# An antibody against a pentatricopeptide repeat protein

The binder covers a patch of short helices and connecting loops on a pentatricopeptide repeat-containing protein from flowering plants (Mesangiospermae). This surface mixes charged and hydrophobic side chains with exposed backbone.

Target sequence: MEMKGLLPSIVTYNSLLRKLCEAGQMKDANNLLNEMSDKKIEPDNVTCNTLINAYCKIGDMESAWKFRNKMLEGGLVQDQFTYKALIHGFCKTREMDKAKELLFETIS

Starting antibody Fv: VH: DVQLQESGPSLVKPSQTLSLTCSVTGDSVNSGAWSWIRKFPGNRLEYMGFVNKYDQTVYNPSLKSRISITRDTSKNQYYLDLNSVTTEDTATYYCANNYLDYWGQGTLVTVSA VL: DIVLTQSPATLSVTPGNSVSLSCRASQSITDVLHWYQQKSHESPRLLIKYISERVSGIPSRFSGSGSGTDFTLSINSVETEDFGMYFCQQQRGNLKTFGGGTKLEIK

Computed backbone of the complex, before any changes:
């Protein structure tokens, strides 16, 4: 008998994470991250970008930047989705110098 | 403890490809990210780039499309290929882990006719 | 790309005196700012991580400070074993970059 979801995958966690973030349930999203860590499932670009985008949408740029730094420390690469979310978030919070600095990173 | 060791030719002719191997022990190239750095005769360090466990790469723009960093998880090795070398590529080449706290001994590569 | 400018390029000092080495970033960076020492014929050695955290085994005469764009490595009472190259290194974005280095030499 095959037991579906026997070993939760990064894809499963990312799907759940996206739903929690879309519902604005950021505490539950963070609890899910702690569960991933406890099971030794490392975040990937989708994990990090989902959280970064969610924090940017609610204007919490400190948390967005914190997760972005964790992404880099883990050896992951910022991609176009990471840059887009952060630039848009800094524009919405009127931190235009920070948005410009990120934009210049994308064209370097 | 993590150990890294560079290997490859010490002399490469201009226009050829410089190919180096880094052998890793005490850690897996299938986790984290793995770097190449070089030191020029004038003592300037240049970060060349990295490859990570998803085969994503980041390269120094100064090397443009000349650089390739790849890995072989079955051998626990990763590689540097630098195409179309000139005498300006003469340097000591280092491999290092993501945090740059573990470095190989370095290997001097001279580019000369 | 973020450029790290280290000054001076060469710093001559008599052992026993104290020195400060400057690292300036072309734009604001994160706390990922590290200092390395490289002696002749050796690989670089990590001295200070995250601006001010001395790595285990590094003598207390080494200290780091700074924020934003301006960072300093201080060496109290330089010893003869301290001569060599010093580099700062940052990673705000995907690319890690090194400063141009400061050569610490005997006066």
């Amino acid at each position: 008998m095959e037991m579906k979801g026997l070993l939760p995958s990064i894809v499963t966690y990312n799907s759940l994470l996206r739903k929690l973030c879309e519902a604005g349930q950021m505490k539950d999203a963070n609890n899910l991250l702690n569960e991933m860590s406890d099971k030794k499932i490392e975040p990937d670009n989708v994990t990090c970008n989902t959280l970064i985008n969610a924090y940017c949408k609610i204007g919490d740029m400190e948390s967005a930047w914190k997760f972005r730094n964790k992404m880099l420390e883990g050896g992951l690469v910022q991609d176009q989705f990471t840059y887009k979310a952060l630039i848009h978030g800094f524009c919405k919070t009127r931190e235009m110098d920070k948005a410009k600095e990120l934009l210049f990173e994308t064209i370097s | 403890d993590v150990q890294l060791q560079e290997s490859g030719p010490s002399l490469v002719k201009p226009s050829q490809t410089l190919s180096l191997t880094c052998s890793v022990t005490g850690d897996s190239v299938n986790s984290g990210a793995w770097s190449w750095i070089r030191k020029f005769p004038g003592n300037r360090l240049e970060y060349m780039g990295f490859v990570n466990k998803y085969d994503q790469t980041v390269y120094n723009p100064s090397l443009k499309s000349r650089i390739s960093i790849t890995r072989d998880t079955s051998k626990n090795q990763y590689y540097l290929d630098l195409n179309s070398v000139t005498t300006e590529d003469t340097a000591t080449y280092y491999c290092a882990n993501n945090y740059l706290d573990y470095w190989g001994q370095g290997t001097l590569v001279t580019v000369s006719a | 790309d973020i450029v790290l400018t280290q000054s001076p390029a060469t710093l001559s000092v008599t052992p026993g005196n104290s020195v400060s080495l400057s690292c300036r970033a072309s734009q604001s960076i994160t706390d990922v700012l590290h200092w390395y020492q490289q002696k002749s014929h050796e690989s670089p050695r990590l001295l200070i991580k995250y601006i001010s955290e001395r790595v285990s085994g590094i003598p207390s005469r080494f200290s780091g400070s700074g924020s934003g764009t301006d960072f300093t490595l201080s060496i109290n009472s330089v010893e003869t074993e301290d001569f060599g190259m010093y580099f700062c290194q940052q990673q705000r974005g995907n690319l890690k970059t090194f400063g141009g280095g400061t050569k610490l030499e005997i006066k």

All structures and binding effects here are model predictions, and experiments might show something different. Antibody residues are marked HC (heavy chain) or LC (light chain) and numbered sequentially along each chain; unmarked residues belong to the target. Each mutant is compared with the parent sequence, the best design up to that point.

## 1. HC Gly32→Leu / HC Asn52→Ile / LC Gly93→Ser

HC Gly32 grazes Gly74, HC Asn52 hydrogen-bonds to the Gly75 backbone, and LC Gly93 lies near Arg68, Leu72, Gln78 and Glu105. Computed binding goes down. The new leucine and serine make only glancing contacts. Isoleucine rests on Gly75 but cannot keep the hydrogen bond, a possible cost.

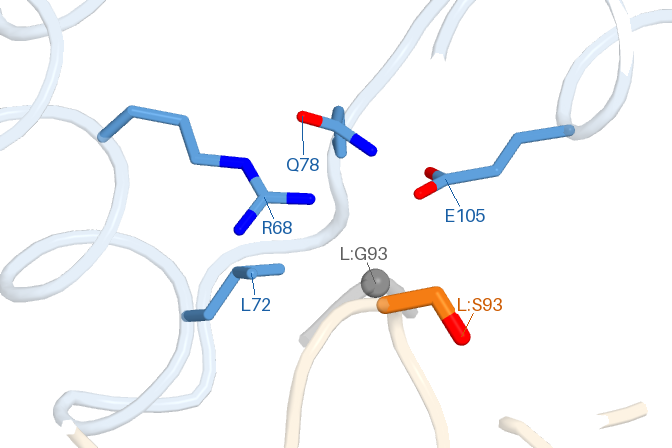
LC Gly93→Ser beside Arg68, Leu72, Gln78 and Glu105, with the old side chain gray, the new one orange and target residues blue. Here and below, any dashes link polar atoms that lie close in one sampled model; the text goes by what most predictions agree on, which may be fewer bonds.

## 2. HC Gly32→Val / LC Gly93→Gln

Both glycines, in CDR-H1 and CDR-L3, only skim the target. Replacing them is predicted to be harmless but no help. Glutamine reaches Glu105 while valine finds no steady partner, apparently too little to matter.

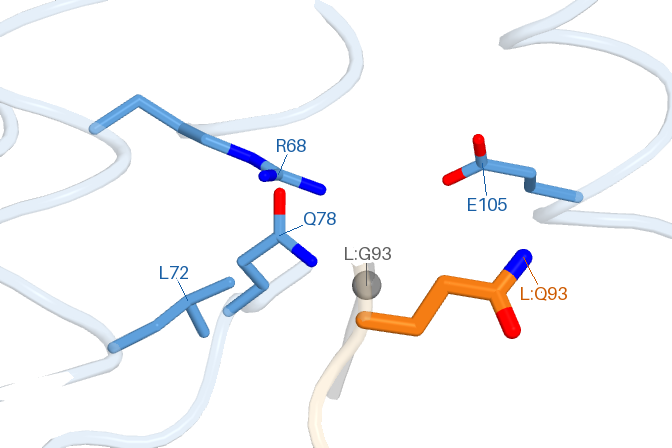
LC Gly93→Gln with Arg68, Leu72, Gln78 and Glu105.

## 3. HC Asn52→Met / LC Thr30→Arg

HC Asn52 bonds to the Gly75 backbone, and LC Thr30 lies against Trp65. Computed binding holds about level. The antibody shifts, and methionine meets Val77. Arginine forms a salt bridge with Glu101 but also approaches the positive Lys98, so attraction and repulsion may cancel.

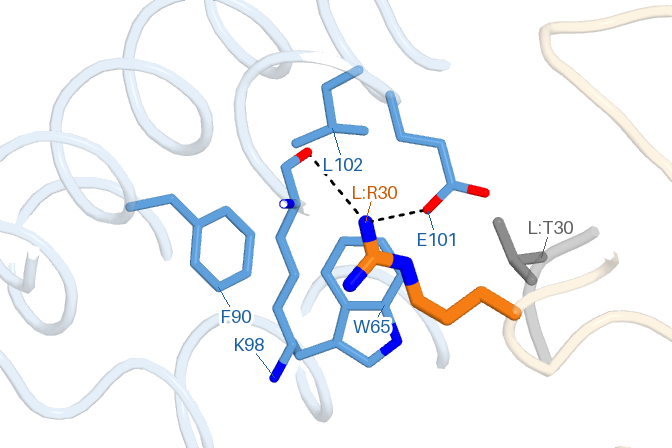
LC Thr30→Arg near Trp65, Lys98 and Glu101, with the old binder laid onto the new pose.

## 4. HC Tyr99→Leu / LC Gly93→Lys

HC Tyr99 in CDR-H3 brushes Glu73, and LC Gly93 sits loosely near Glu105. Affinity is expected to stay much the same. Leucine packs against Glu73 and lysine against Glu105, though without the salt bridge their opposite charges might suggest.

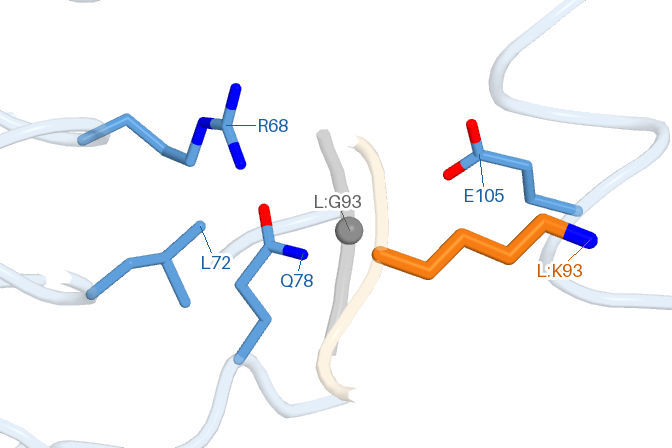
LC Gly93→Lys with Arg68, Leu72, Gln78 and Glu105.

## 5. HC Phe50→Ser / HC Val58→Leu

Both CDR-H2 residues press on Val77. There is no clear predicted gain or loss. Serine loses contact and leucine barely reaches Val77, but new hydrogen bonds from CDR-L1 to Glu101 and Trp65 may compensate.

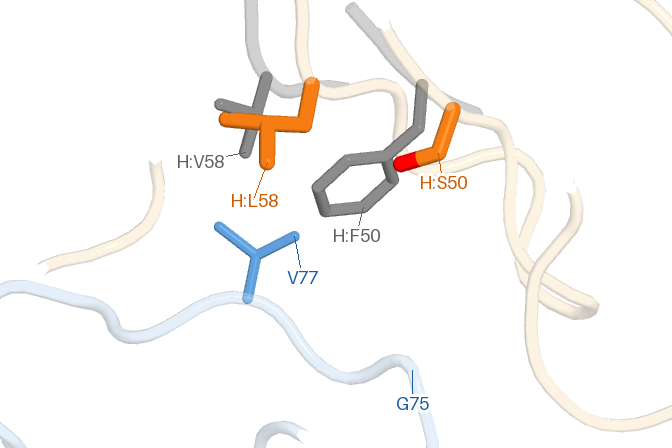
HC Phe50→Ser / HC Val58→Leu beside Gly75 and Val77.

## 6. HC Gly32→Val / LC Gln91→Leu / LC Gly93→Gln

LC Gln91 only grazes Leu72, and both glycines make faint contacts. This mutant is expected to enhance affinity and becomes the parent sequence.

LC Leu91 packs against Leu72 and Glu73, HC Val32 meets Glu42, and LC Gln93 hydrogen-bonds to Glu105. Mutant 2 lacks only the leucine, so that change makes the difference in this background, probably by covering nonpolar surface better than glutamine does.

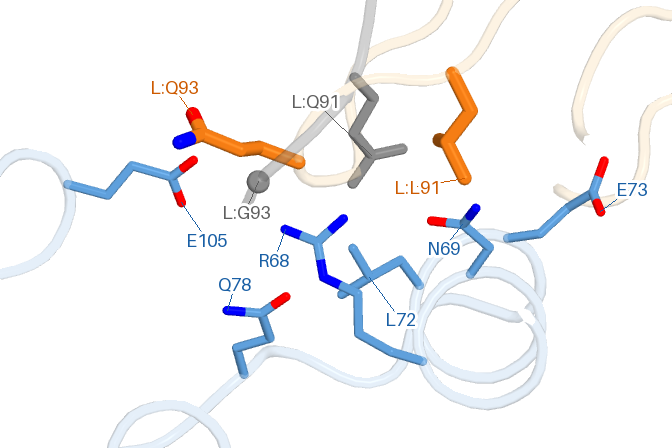
LC Gln91→Leu / LC Gly93→Gln with Leu72, Glu73 and Glu105.

## 7. HC Val58→Ile / HC Tyr99→Trp / LC Leu91→Asn

HC Val58 now skims Val77, HC Tyr99 covers Glu73 and Gly74, and LC Leu91 lies on Leu72 and Glu73. The result is a large predicted loss. Isoleucine reaches Val77 and tryptophan keeps the tyrosine's partners, but the short, polar asparagine gives up the leucine's packing, making it the likeliest cause.

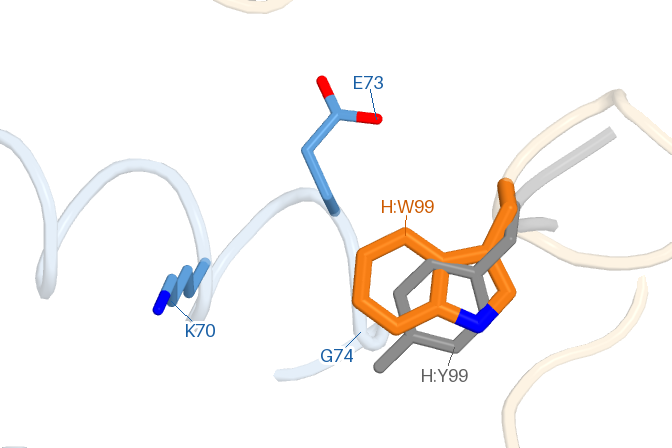
HC Tyr99→Trp beside Lys70, Glu73 and Gly74.

## 8. HC Lys53→Met / LC Asn94→Ile

HC Lys53 lightly touches Glu42 and Pro43. LC Asn94 rests on Leu72 and hydrogen-bonds to the backbone of Leu72 and Leu76. The pair is predicted to be harmful. Methionine finds Leu76 and isoleucine stays on Leu72, but both hydrogen bonds vanish, perhaps leaving backbone groups without partners.

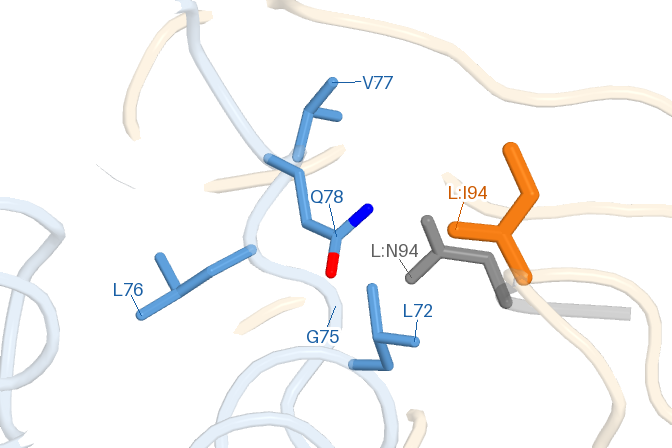
LC Asn94→Ile beside the stretch from Leu72 to Gln78.

## 9. HC Phe50→Ile / LC Asn94→Phe

HC Phe50 now lies over Gly75, while LC Asn94 holds its two backbone bonds. Computed binding drops sharply. Isoleucine scarcely reaches Gly75, and phenylalanine touches Leu72 without hydrogen bonding. A purely hydrophobic side chain may suit LC position 94 poorly, though either change could contribute.

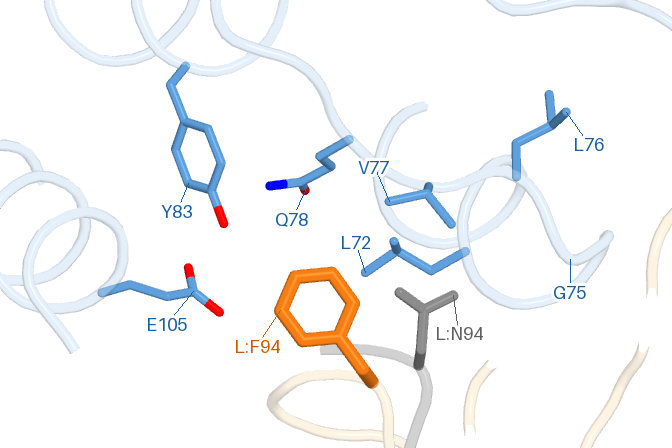
LC Asn94→Phe with Leu72, Leu76, Val77 and Gln78.

## 10. HC Lys53→Arg / LC Val32→Leu / LC Leu91→Val

HC Lys53 grazes Glu42 and Pro43, LC Val32 contacts Asn69, and LC Leu91 covers Leu72 and Glu73. These changes are expected to reduce affinity. The pose shifts, arginine bonds to the Pro43 backbone, and LC Leu32 stays on Asn69. LC Val91 hardly touches Leu72, suggesting that this position needs reach as well as hydrophobicity.

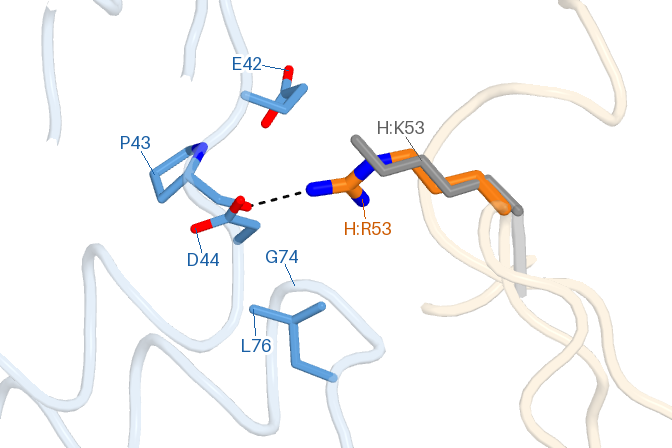
HC Lys53→Arg beside Glu42, Pro43 and Asp44.

## 11. HC Asn52→Thr / LC His34→Lys

HC Asn52 hydrogen-bonds to the Gly75 backbone, and LC His34 to Glu73. A large predicted loss follows. Lysine gains a salt bridge with Glu73, but threonine drops the Gly75 bond and LC Lys96 loses its bond to the Glu73 backbone. A new charge pair may not repay the disturbance around it.

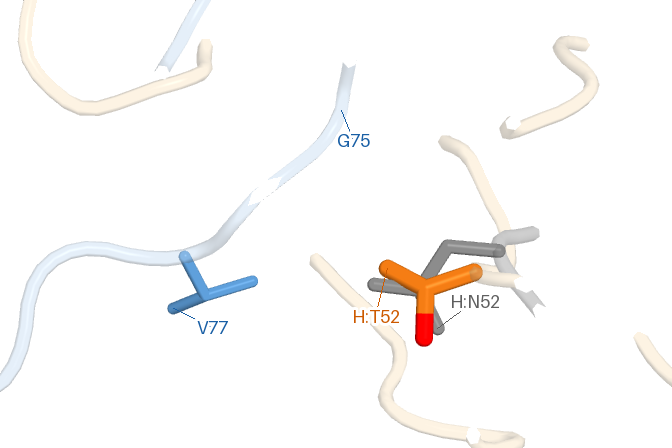
HC Asn52→Thr with Gly75 and Val77.

## 12. HC Asn98→Gly / LC Leu33→Phe

HC Asn98 bonds to the Glu73 backbone, whereas LC Leu33 has no steady target contact. Computed binding goes up, and both changes enter the parent sequence.

Glycine gives up the bond, and phenylalanine stays off the target. The new contacts arise in CDR-H1, where HC Asn30 packs on Ile41, and both it and HC Val32 use their backbones to hydrogen-bond with Glu42. Removing a side chain may let the heavy chain settle closer, although neither change is tested alone.

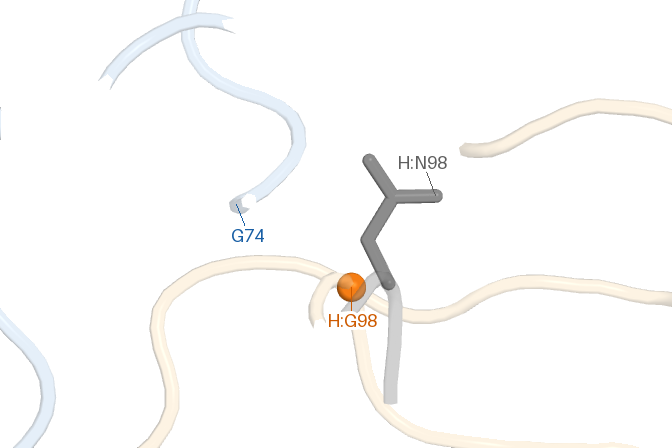
HC Asn98→Gly near Gly74, with the old binder laid onto the new pose.

## 13. HC Tyr102→Phe / LC Tyr50→Asn

HC Tyr102 skims Lys40 and Glu42, and LC Tyr50 both packs against and hydrogen-bonds to Glu73. The mutant is predicted to be roughly neutral. Asparagine loses Glu73, but phenylalanine meets Lys40 and LC His34 packs on Glu73, which may offset the loss.

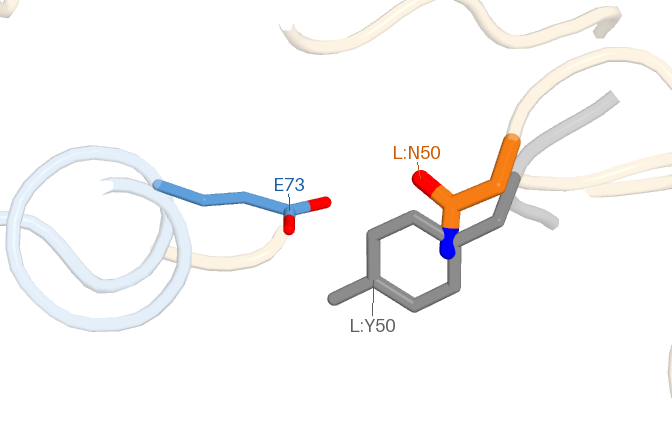
LC Tyr50→Asn beside Glu73.

## 14. HC Phe50→Val / LC Asn94→Tyr

HC Phe50 rests on Gly75, and LC Asn94 bonds to the Leu76 backbone. The outcome is a predicted gain, and this mutant becomes the parent sequence.

Valine keeps the Gly75 contact. Tyrosine packs against Leu72 and Val77 and hydrogen-bonds to the Gln78 backbone. Combining packing with a polar bond may set it apart from isoleucine and phenylalanine at this position, though the accompanying changes differ too.

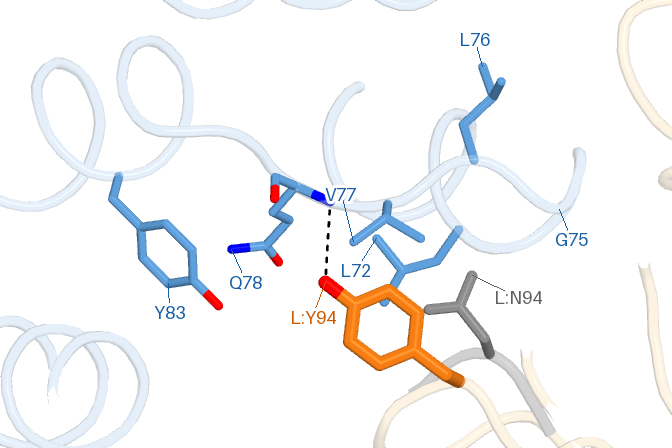
LC Asn94→Tyr with Leu72, Val77 and Gln78.

## 15. LC Asp31→Glu / LC Leu91→Glu

LC Asp31 hydrogen-bonds to Trp65, and LC Leu91 packs on Leu72 and Glu73. Together the changes are expected to reduce affinity greatly. LC Glu31 trades its bond for a salt bridge with Arg68. LC Glu91 retains only Leu72, and a negative charge probably sits badly between that hydrophobic residue and the acidic Glu73.

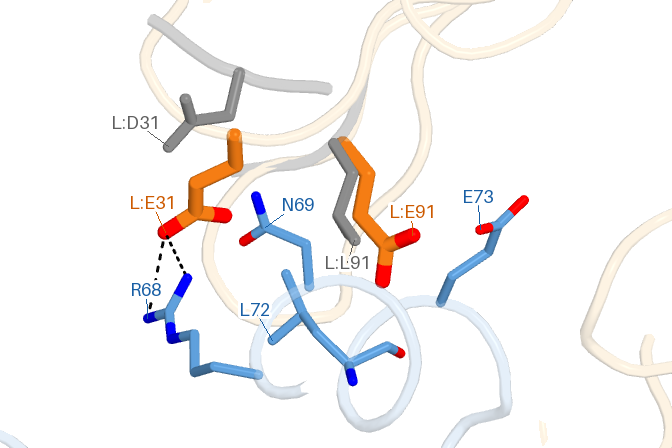
LC Asp31→Glu / LC Leu91→Glu near Arg68, Leu72 and Glu73, with the old binder laid onto the new pose.

## 16. HC Val32→Ala / LC Tyr50→Ser

HC Val32 bonds to Glu42 and packs against Glu42, Asp44 and Leu76, while LC Tyr50 holds Glu73. Computed binding falls steeply. Neither smaller residue keeps a steady contact, and HC Asn30 lets go of Lys40, Ile41 and Glu42. Since mutant 13 tolerates losing the tyrosine, the valine is the stronger suspect.

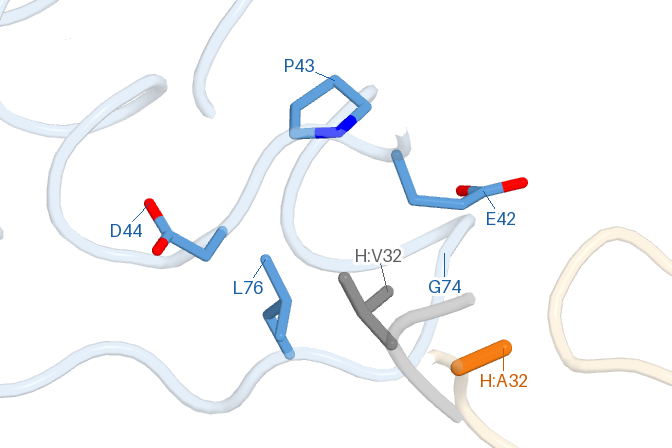
HC Val32→Ala with Glu42, Asp44 and Leu76.

## 17. HC Ala33→Tyr / HC Gly98→Ser

HC Ala33 sits against Gly75, and HC Gly98 grazes Glu73 and Gly74. Enlarging them is predicted to be very harmful. Tyrosine contacts Gly74 and Leu76, and serine bonds to the Gly74 backbone, yet HC Asn30 again loses its hold. The added bulk may prop the heavy chain away.

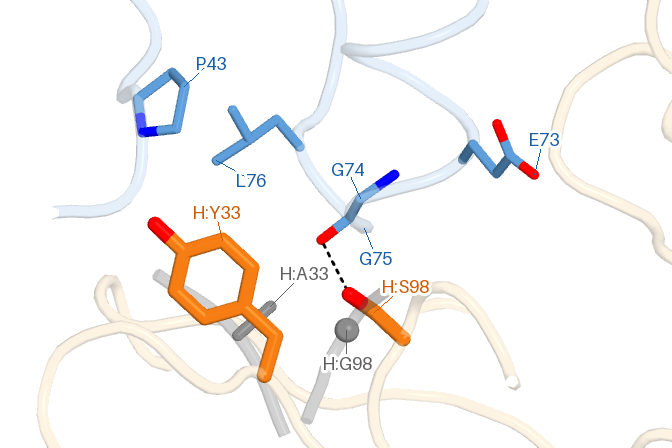
HC Ala33→Tyr / HC Gly98→Ser beside Gly74, Gly75 and Leu76.

## 18. HC Val50→Phe / HC Gly98→Asn / LC Tyr94→Asn

These changes restore three starting residues. HC Val50 touches Gly75, HC Gly98 skims Glu73 and Gly74, and LC Tyr94 engages Leu72, Val77 and Gln78. The predicted loss is large. Phenylalanine stays on Gly75 and both asparagines regain backbone bonds, but the HC Asn30 contacts disappear even with LC Phe33 present. This supports the inference that glycine at HC position 98 lets CDR-H1 engage.

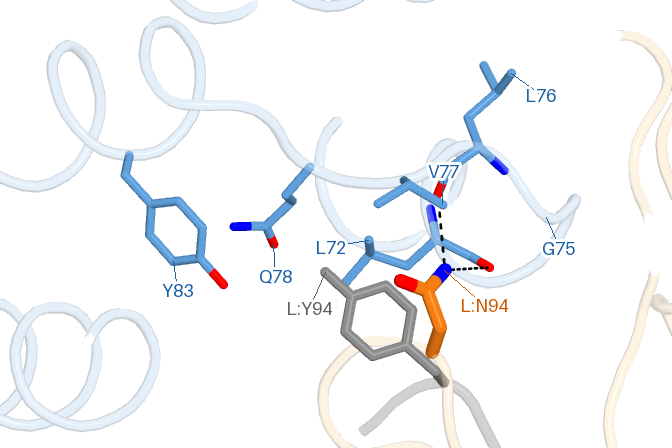
LC Tyr94→Asn with Leu72, Leu76, Val77 and Gln78.

## What the target wants from a binder

Mutant 14 is the best design overall, combining the changes from mutants 6, 12 and 14. Its interface is modelled with confidence, and its predicted binding is far better than that of the starting antibody.

Final sequence: VH: DVQLQESGPSLVKPSQTLSLTCSVTGDSVNSVAWSWIRKFPGNRLEYMGVVNKYDQTVYNPSLKSRISITRDTSKNQYYLDLNSVTTEDTATYYCANGYLDYWGQGTLVTVSA VL: DIVLTQSPATLSVTPGNSVSLSCRASQSITDVFHWYQQKSHESPRLLIKYISERVSGIPSRFSGSGSGTDFTLSINSVETEDFGMYFCQQLRQYLKTFGGGTKLEIK

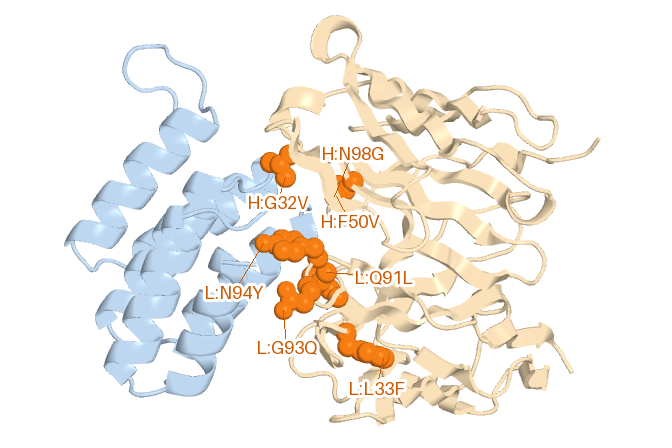
The final complex, with the target pale blue, the binder pale orange and side chains that differ from the start as orange spheres.

The predictions favor a close fit along the target from Leu72 to Gln78. That means leucine at LC position 91 against Leu72 and Glu73, and a residue that both packs and hydrogen-bonds, such as tyrosine, at LC position 94. Glu73 takes hydrogen bonds from LC His34, LC Tyr50 and LC Lys96, and HC Asn52 supplies one to the Gly75 backbone.

They also favor small residues facing Gly74 and Gly75, namely HC Ala33 and HC Gly98. These appear to let HC Asn30 and HC Val32 hold the loop around Glu42, with HC Tyr99 packed between the two stretches.

The predictions argue against bulk at those small positions, shrinking HC Val32, shorter or polar residues at LC position 91, and purely hydrophobic ones at LC position 94. None of the mutants that introduce a salt bridge improves computed binding, so a new charge pair seems a poor trade for close packing and backbone hydrogen bonds.